Student: The target is transcription initiation factor TFIID subunit 10 from Blastocystis hominis.

Target sequence: MQSSINPDEVRELLSNLKKITPTIPDEITKYLLQSVGCDITDESSIRLVSIAAQRYITELISKSVDYQKQRQLSESAKEKSGKSSEALLLQDLQNALHDM

Starting nanobody, numbered sequentially along the chain: EVQLVESGGGLVQPGGSLRLSCAASGRTSSIEVVGWFRQAPGKGRELVASITISSGNTYYPDSVEGRFTISRDNAKRMVYLQMNSLRAEDTAVYYCAALARVGRYDTELYWGQGTQVTVSS

A model of the two together, with the target as the first chain:
């Protein structure tokens, strides 16, 4: 395996991870990891999981909102009176999950 | 109020390409989604592409997937539809439509006048 990974860049990344305050507290991430049999205690690794989880949830919500807006456009084009639904529906979430 | 003006329609041979433009004016910052619809004679209006202005995410139905591309230029307040590999069945009036925020929980749909696309030998 040819490695192009710079050890100094990895050390800097790991140090920077400790400076980030994720939305999901590390204690919760550690508990969830342990609940599925993952016994990780390294602070940087737990922080990385917390950040990855935050990004996943953010992406899921963003894609769901995009599906809601596409549906709103289609419904508004067909609507003769009144306003189309602004609600985020289960189908929007399901479509977003399918794309992930 | 939002005003939309389409351009770029015309006559093209099968397999050809055409780029439609939609120029937006007025309260363009309130536009959240832009779509292209088409209406062939005797048929209903069909969505063929849409783009969410904030994210740039696009949607296409299967009938045009891989052949049509919607894009935006927010600085110029323009939305484009690139149509490639055109077929006779793509012949229709193409309409630009914009869904705009007019209140915290209210949106309005605005339409352009339409531009004719004819694919014929």
């Amino acid at each position: 395996m040819q490695s192009s990974i710079n050890p100094d860049e990895v050390r800097e990344l790991l140090s920077n991870l400790k400076k980030i305050t994720p939305t999901i507290p590390d204690e919760i991430t550690k508990y969830l990891l342990q609940s599925v049999g993952c016994d990780i205690t390294d602070e940087s690794s737990i922080r990385l999981v917390s950040i990855a989880a935050q990004r996943y949830i953010t992406e899921l919500i963003s894609k769901s909102v995009d599906y809601q807006k596409q549906r709103q456009l289609s419904e508004s084009a067909k609507e003769k009176s009144g306003k189309s639904s602004e609600a985020l529906l289960l189908q929007d979430l399901q479509n977003a999950l399918h794309d992930m | 109020e939002v005003q939309l003006v389409e351009s770029g329609g015309g006559l093209v041979q099968p397999g050809g390409s055409l780029r439609l433009s939609c120029a937006a004016s007025g309260r363009t910052s309130s536009i959240e989604v832009v779509g292209w619809f088409r209406q062939a004679p005797g048929k209903g209006r069909e969505l063929v592409a849409s783009i969410t202005i904030s994210s740039g995410n696009t949607y296409y139905p299967d009938s045009v997937e891989g052949r049509f591309t919607i894009s935006r230029d927010n600085a110029k307040r323009m939305v484009y539809l690139q149509m490639n590999s055109l077929r006779a069945e793509d012949t229709a009036v193409y309409y630009c439509a914009a869904l705009a925020r007019v209140g915290r929980y209210d949106t309005e749909l605005y339409w352009g006048q339409g531009t004719q696309v004819t694919v014929s030998s």

Tutor: Every structure and binding effect here is computed rather than measured.

Student: Is the first step, Y59W in CDR2 with L99R and D106T in CDR3, bad news for binding?

Tutor: No, it's predicted good news, and this becomes our template. L99 lay against target Q72 and L73; R99 keeps Q72, hydrogen-bonds to S76 and pairs with acidic E79. That plausibly offsets T106 losing the salt bridge to target K83 and W59 only grazing Q70. The pose also shifts, so credit is uncertain.

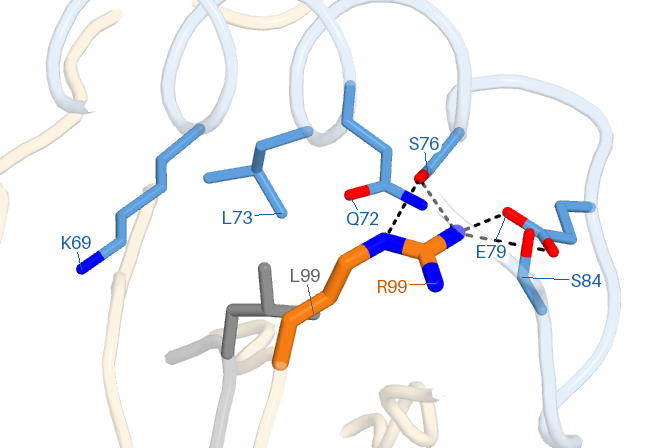
L99R near target Q72, S76 and E79, with the old side chain gray, the new orange and the target blue. In every panel, a dashed line is a polar contact in that particular model; the text goes by what most predictions agree on, which may be fewer bonds.

Student: How would you characterise the impact of N57R in CDR2 and A98S in CDR3 on the bound state?

Tutor: It is predicted to be stabilised, and both edits join the template. N57 offered a backbone hydrogen bond to target Q70. The longer, positive R57 instead hydrogen-bonds to S62, rests against K63 and forms a salt bridge with D66. Position 98 makes no lasting contact either way, so arginine probably matters more.

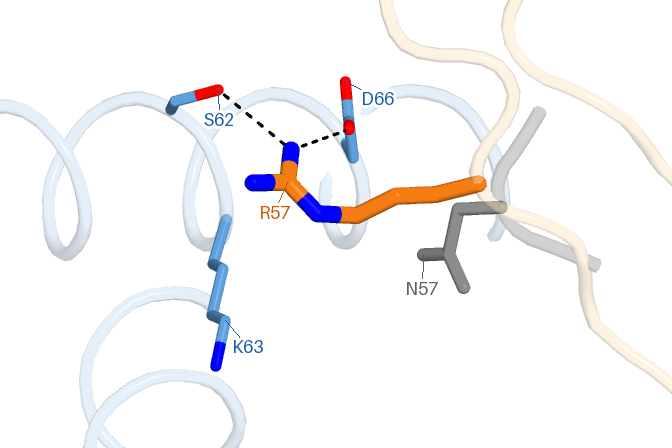
N57R with target S62, K63 and D66.

Student: Pick the word for binding with R99Q, T107Q and L109K, all in CDR3: stronger or weaker?

Tutor: Much weaker, by prediction, so the template stands. Neutral Q99 loses the bridge to target E79. Positions 107 and 109 had paired backbone to backbone with the target's strand at S84 and G82; now Q107 turns to E86 and K109 to L73. Losing that pairing may be costly.

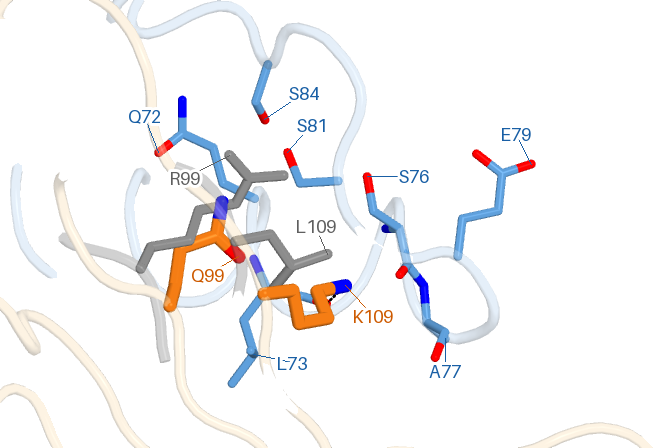
L109K and R99Q with target L73, S76, E79 and S84.

Student: Could R57N, W59Y and R99K cost the binder some grip?

Tutor: Yes, the modelled grip loosens, and we keep the template. N57 gives up the bridge to target D66, while Y59 only brushes Q70. K99 still bonds to S76 and S84 but misses E79, suggesting that positive charge alone cannot replace arginine's reach.

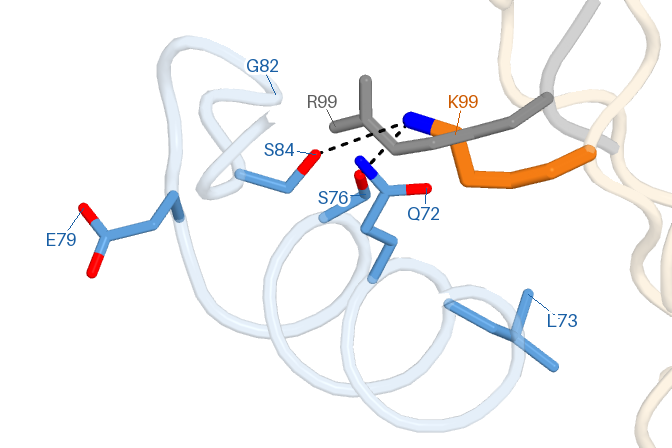
R99K with target S76, E79 and S84.

Student: Are E32D in CDR1, R57Q and L109H bad news?

Tutor: Yes, very bad news in the prediction, so none is kept. The old residues engaged target K69, D66 and the strand at G82, respectively. The variant cannot be placed reliably, so there are no new contacts to explain the loss.

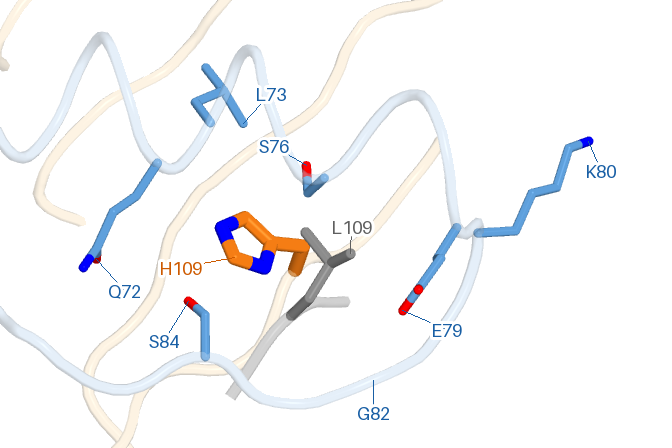
L109H with target S76, E79 and G82.

Student: What do S50Q, T52N and R57K, all in CDR2, do to the bound state?

Tutor: It is strongly destabilised in the model; the template stays. Q50 makes fuller contact with target Q70 and L73, but N52 eases off D66. K57 retains the D66 bridge without arginine's contacts to S62 and K63, and binder S55 loses its bond to D66. The larger residue at 50 might disturb the loop's fit.

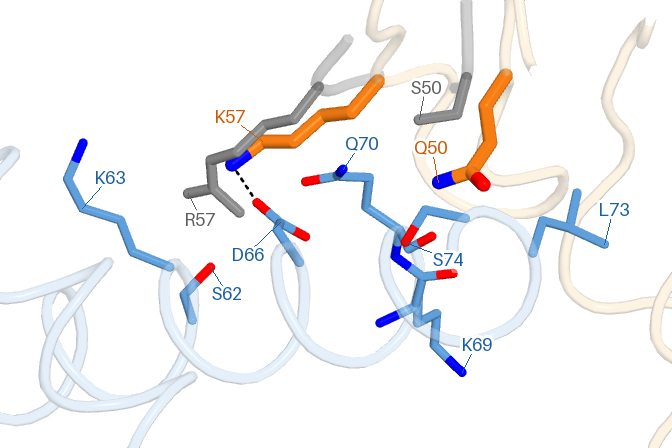
R57K and S50Q with target S62, D66, Q70 and L73.

Student: With E32D and the CDR3 edit Y105K, is binding stronger or weaker?

Tutor: Predicted weaker, so both are dropped. D32 still touches target K69 but loses the salt bridge, perhaps because aspartate is one carbon shorter. K105 loses tyrosine's backbone bond to target E86, and binder R99 switches from E79 to E86.

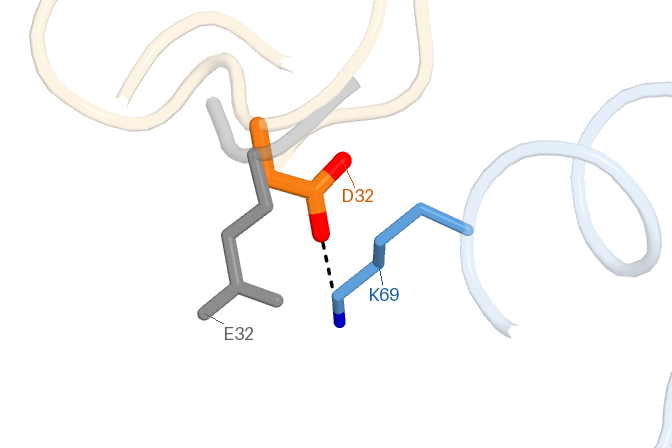
E32D beside target K69.

Student: Could E32P, with R101T and L109Q in CDR3, loosen the grip?

Tutor: Yes, the computed grip loosens greatly, leaving the template unchanged. Uncharged P32 and T101 cannot keep the salt bridges to target K69 and E86. Q109 bonds to the backbone of L73 on the target's helix, abandoning the strand at S81 and G82.

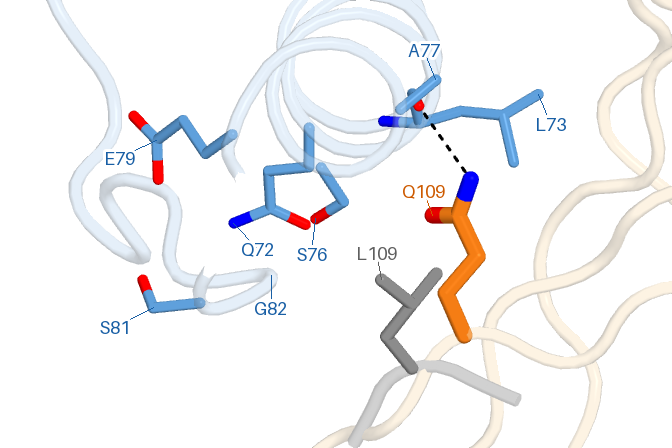
L109Q with target L73, S76, S81 and G82.

Student: Would R57E, R101L and L109M be bad news?

Tutor: Yes, the predicted loss is large, and we discard them. E57 loses the bridge to target D66, whose charge it now shares, and L101 lets go of E86. M109 preserves the backbone bond to G82, but no longer meets E79 or S81.

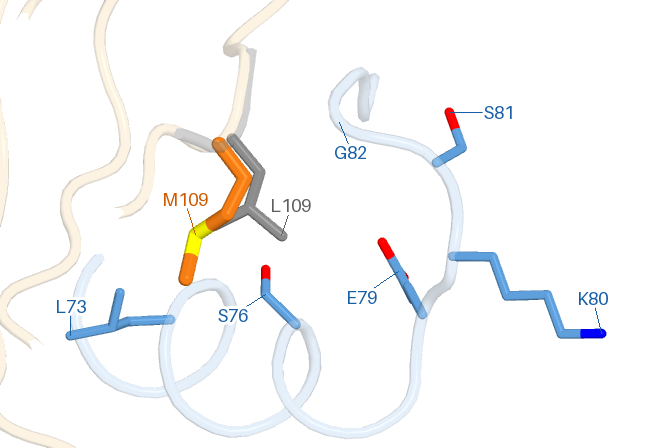
L109M with target S76, E79, S81 and G82.

Student: How do E32R and R101K affect the bound state?

Tutor: It is predicted to be destabilised, so the template holds. R32 removes a negative charge near target E86, but trades the K69 salt bridge for contact between two positive residues. K101, though still positive, makes no stable contact, perhaps lacking arginine's reach toward E86.

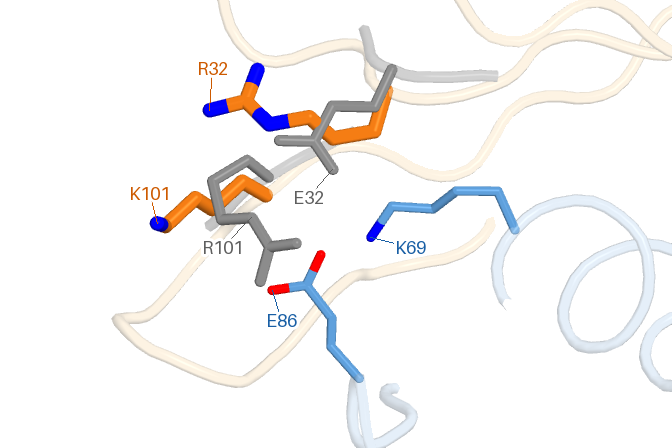
E32R and R101K with target K69 and E86.

Student: Stronger or weaker with R57N, plus Y105G and E108D in CDR3?

Tutor: Weaker in the model, so none carries forward. G105 shifts its backbone bond from target E86 to S85. D108 turns contact with G82 and K83 into hydrogen bonds and a K83 salt bridge. Those gains apparently cannot cover the losses, including arginine's hold on S62, K63 and D66.

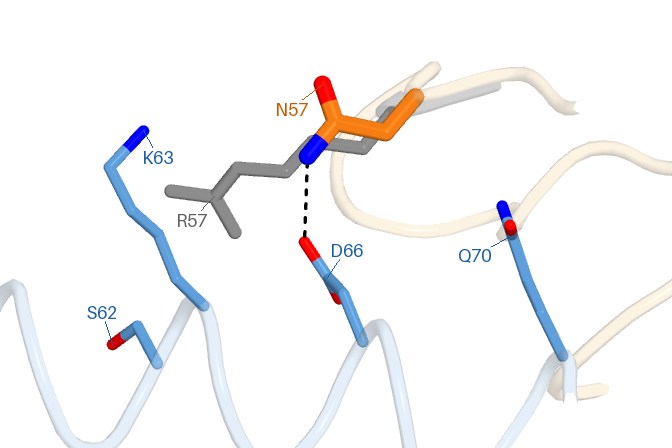
R57N with target S62, K63, D66 and Q70.

Student: Could S50A, T52I and Y105F cost some grip?

Tutor: No, the predicted grip tightens, and this is the new template. T52 touched target D66; I52 also reaches K69, plausibly resting on the nonpolar stem of that lysine. A50, like serine, just skims Q70 and L73. F105 keeps the backbone bond to E86, which needs no tyrosine hydroxyl, and binder T107 gains a hydrogen bond to Q72.

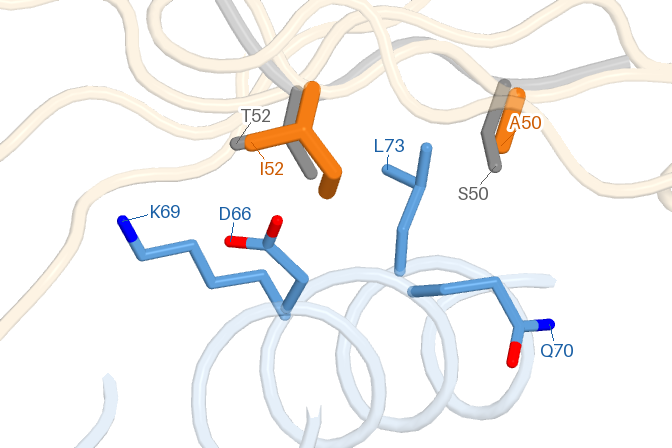
T52I and S50A with target D66, K69, Q70 and L73.

Student: Are S98D, R104S and E108Y, all in CDR3, bad news?

Tutor: No, neither good nor bad by prediction, so we stay with the template. Positions 98 and 104 hardly meet target L73 and E86, before or after. Y108 adds contact with S81 alongside G82 and K83, but binder L109 loses contact with S81, perhaps an even trade.

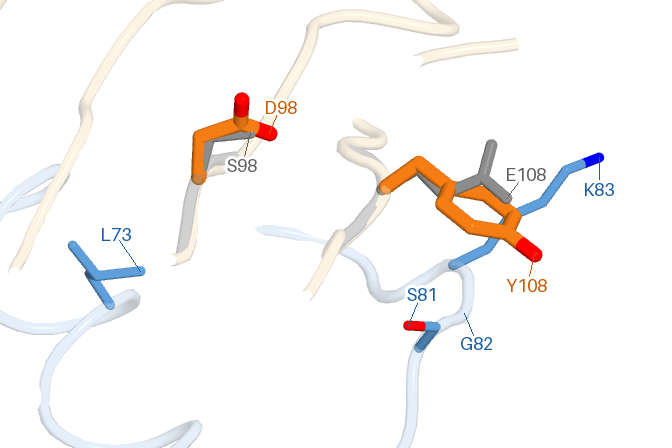
E108Y and S98D with target L73, S81, G82 and K83.

Student: What impact do W59Y, R99L and L109Q have on the bound state?

Tutor: The modelled state is destabilised, and they are set aside. Y59 adds target D66 and Y67 to its Q70 contact. However, L99 leans on Q72 and L73 without arginine's bonds to S76, E79 and S84. Q109 bonds to S76 but again leaves the strand.

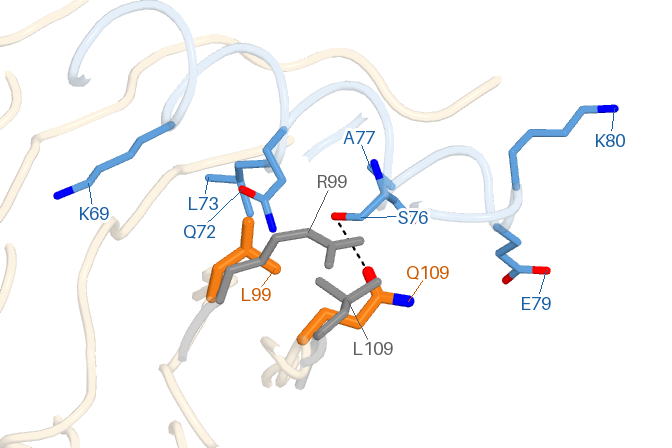
L109Q and R99L with target Q72, L73, S76 and E79.

Student: Which word fits S55L in CDR2 with S98K and T107S: stronger or weaker?

Tutor: Far weaker, as predicted, so the template remains. S55 hydrogen-bonded to target D66, which leucine's side chain cannot do. T107 bonded to Q72 and S84, and S98 sat at the fringe of L73. No trustworthy bound structure emerges, so the cause is unresolved.

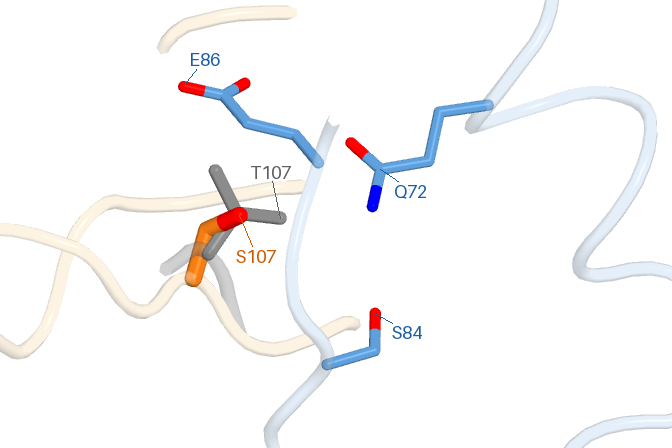
T107S, laid onto the template's pose, with target Q72, S84 and E86.

Student: Could R99D, L109R and Y110I, all in CDR3, cost some grip?

Tutor: Yes, the computed grip loosens, and the template is retained. Short, negative D99 only grazes target Q72 and L73 and cannot pair with E79. R109 keeps the backbone bonds to the strand and adds bonds to the helix, while position 110 stays marginal beside S81. Losing R99 is the likeliest cause.

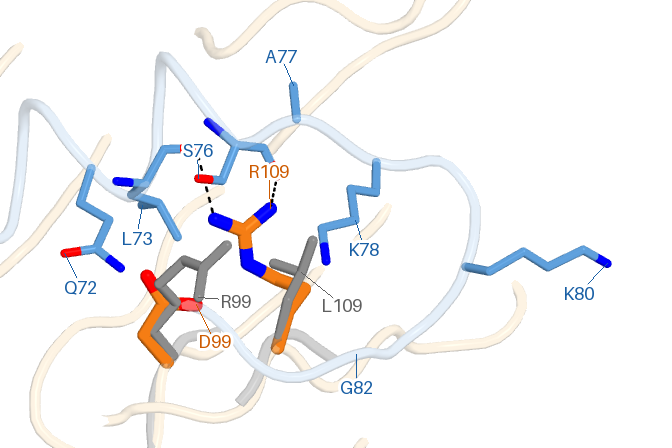
L109R and R99D with target Q72, L73, S76 and G82.

Student: Which design comes out best?

Tutor: The template made with S50A, T52I and Y105F, which also carries Y59W, L99R, D106T, N57R and A98S. It is predicted to bind far better than the start, with moderate confidence in the interface.

Final sequence: EVQLVESGGGLVQPGGSLRLSCAASGRTSSIEVVGWFRQAPGKGRELVAAIIISSGRTWYPDSVEGRFTISRDNAKRMVYLQMNSLRAEDTAVYYCASRARVGRFTTELYWGQGTQVTVSS

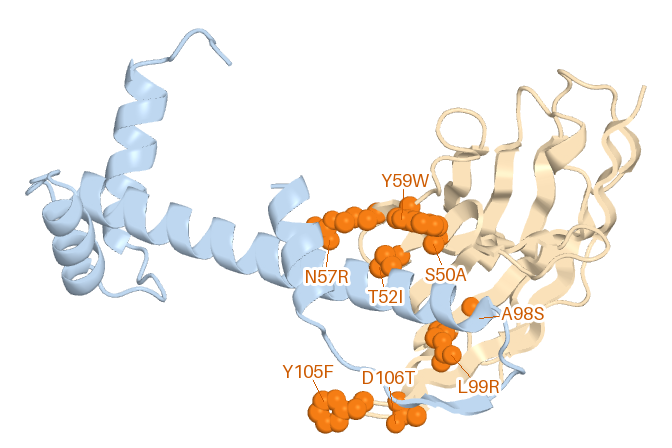
The final complex, target pale blue and binder pale orange, with side chains that differ from the start as orange spheres.

Student: What does this target want from a binder?

Tutor: Edits came in groups, so individual preferences are inferred. The predictions favor arginines facing the target's acids: R57 at E59 and D66, R99 at E79, and R101 at E86. They also favor E32 opposite target K69 and the S55 hydroxyl at D66.

Along the target's helix, they favor hydrophobic cover: binder I52 on K69, with V33, F37 and L47 around L73. Along its strand, they favor backbone pairing through binder F105, T107 and L109.

They disfavor replacing those arginines, even with lysine, or changing E32 or L109, and possibly enlarging position 50. Positions 104 and 108 look more forgiving.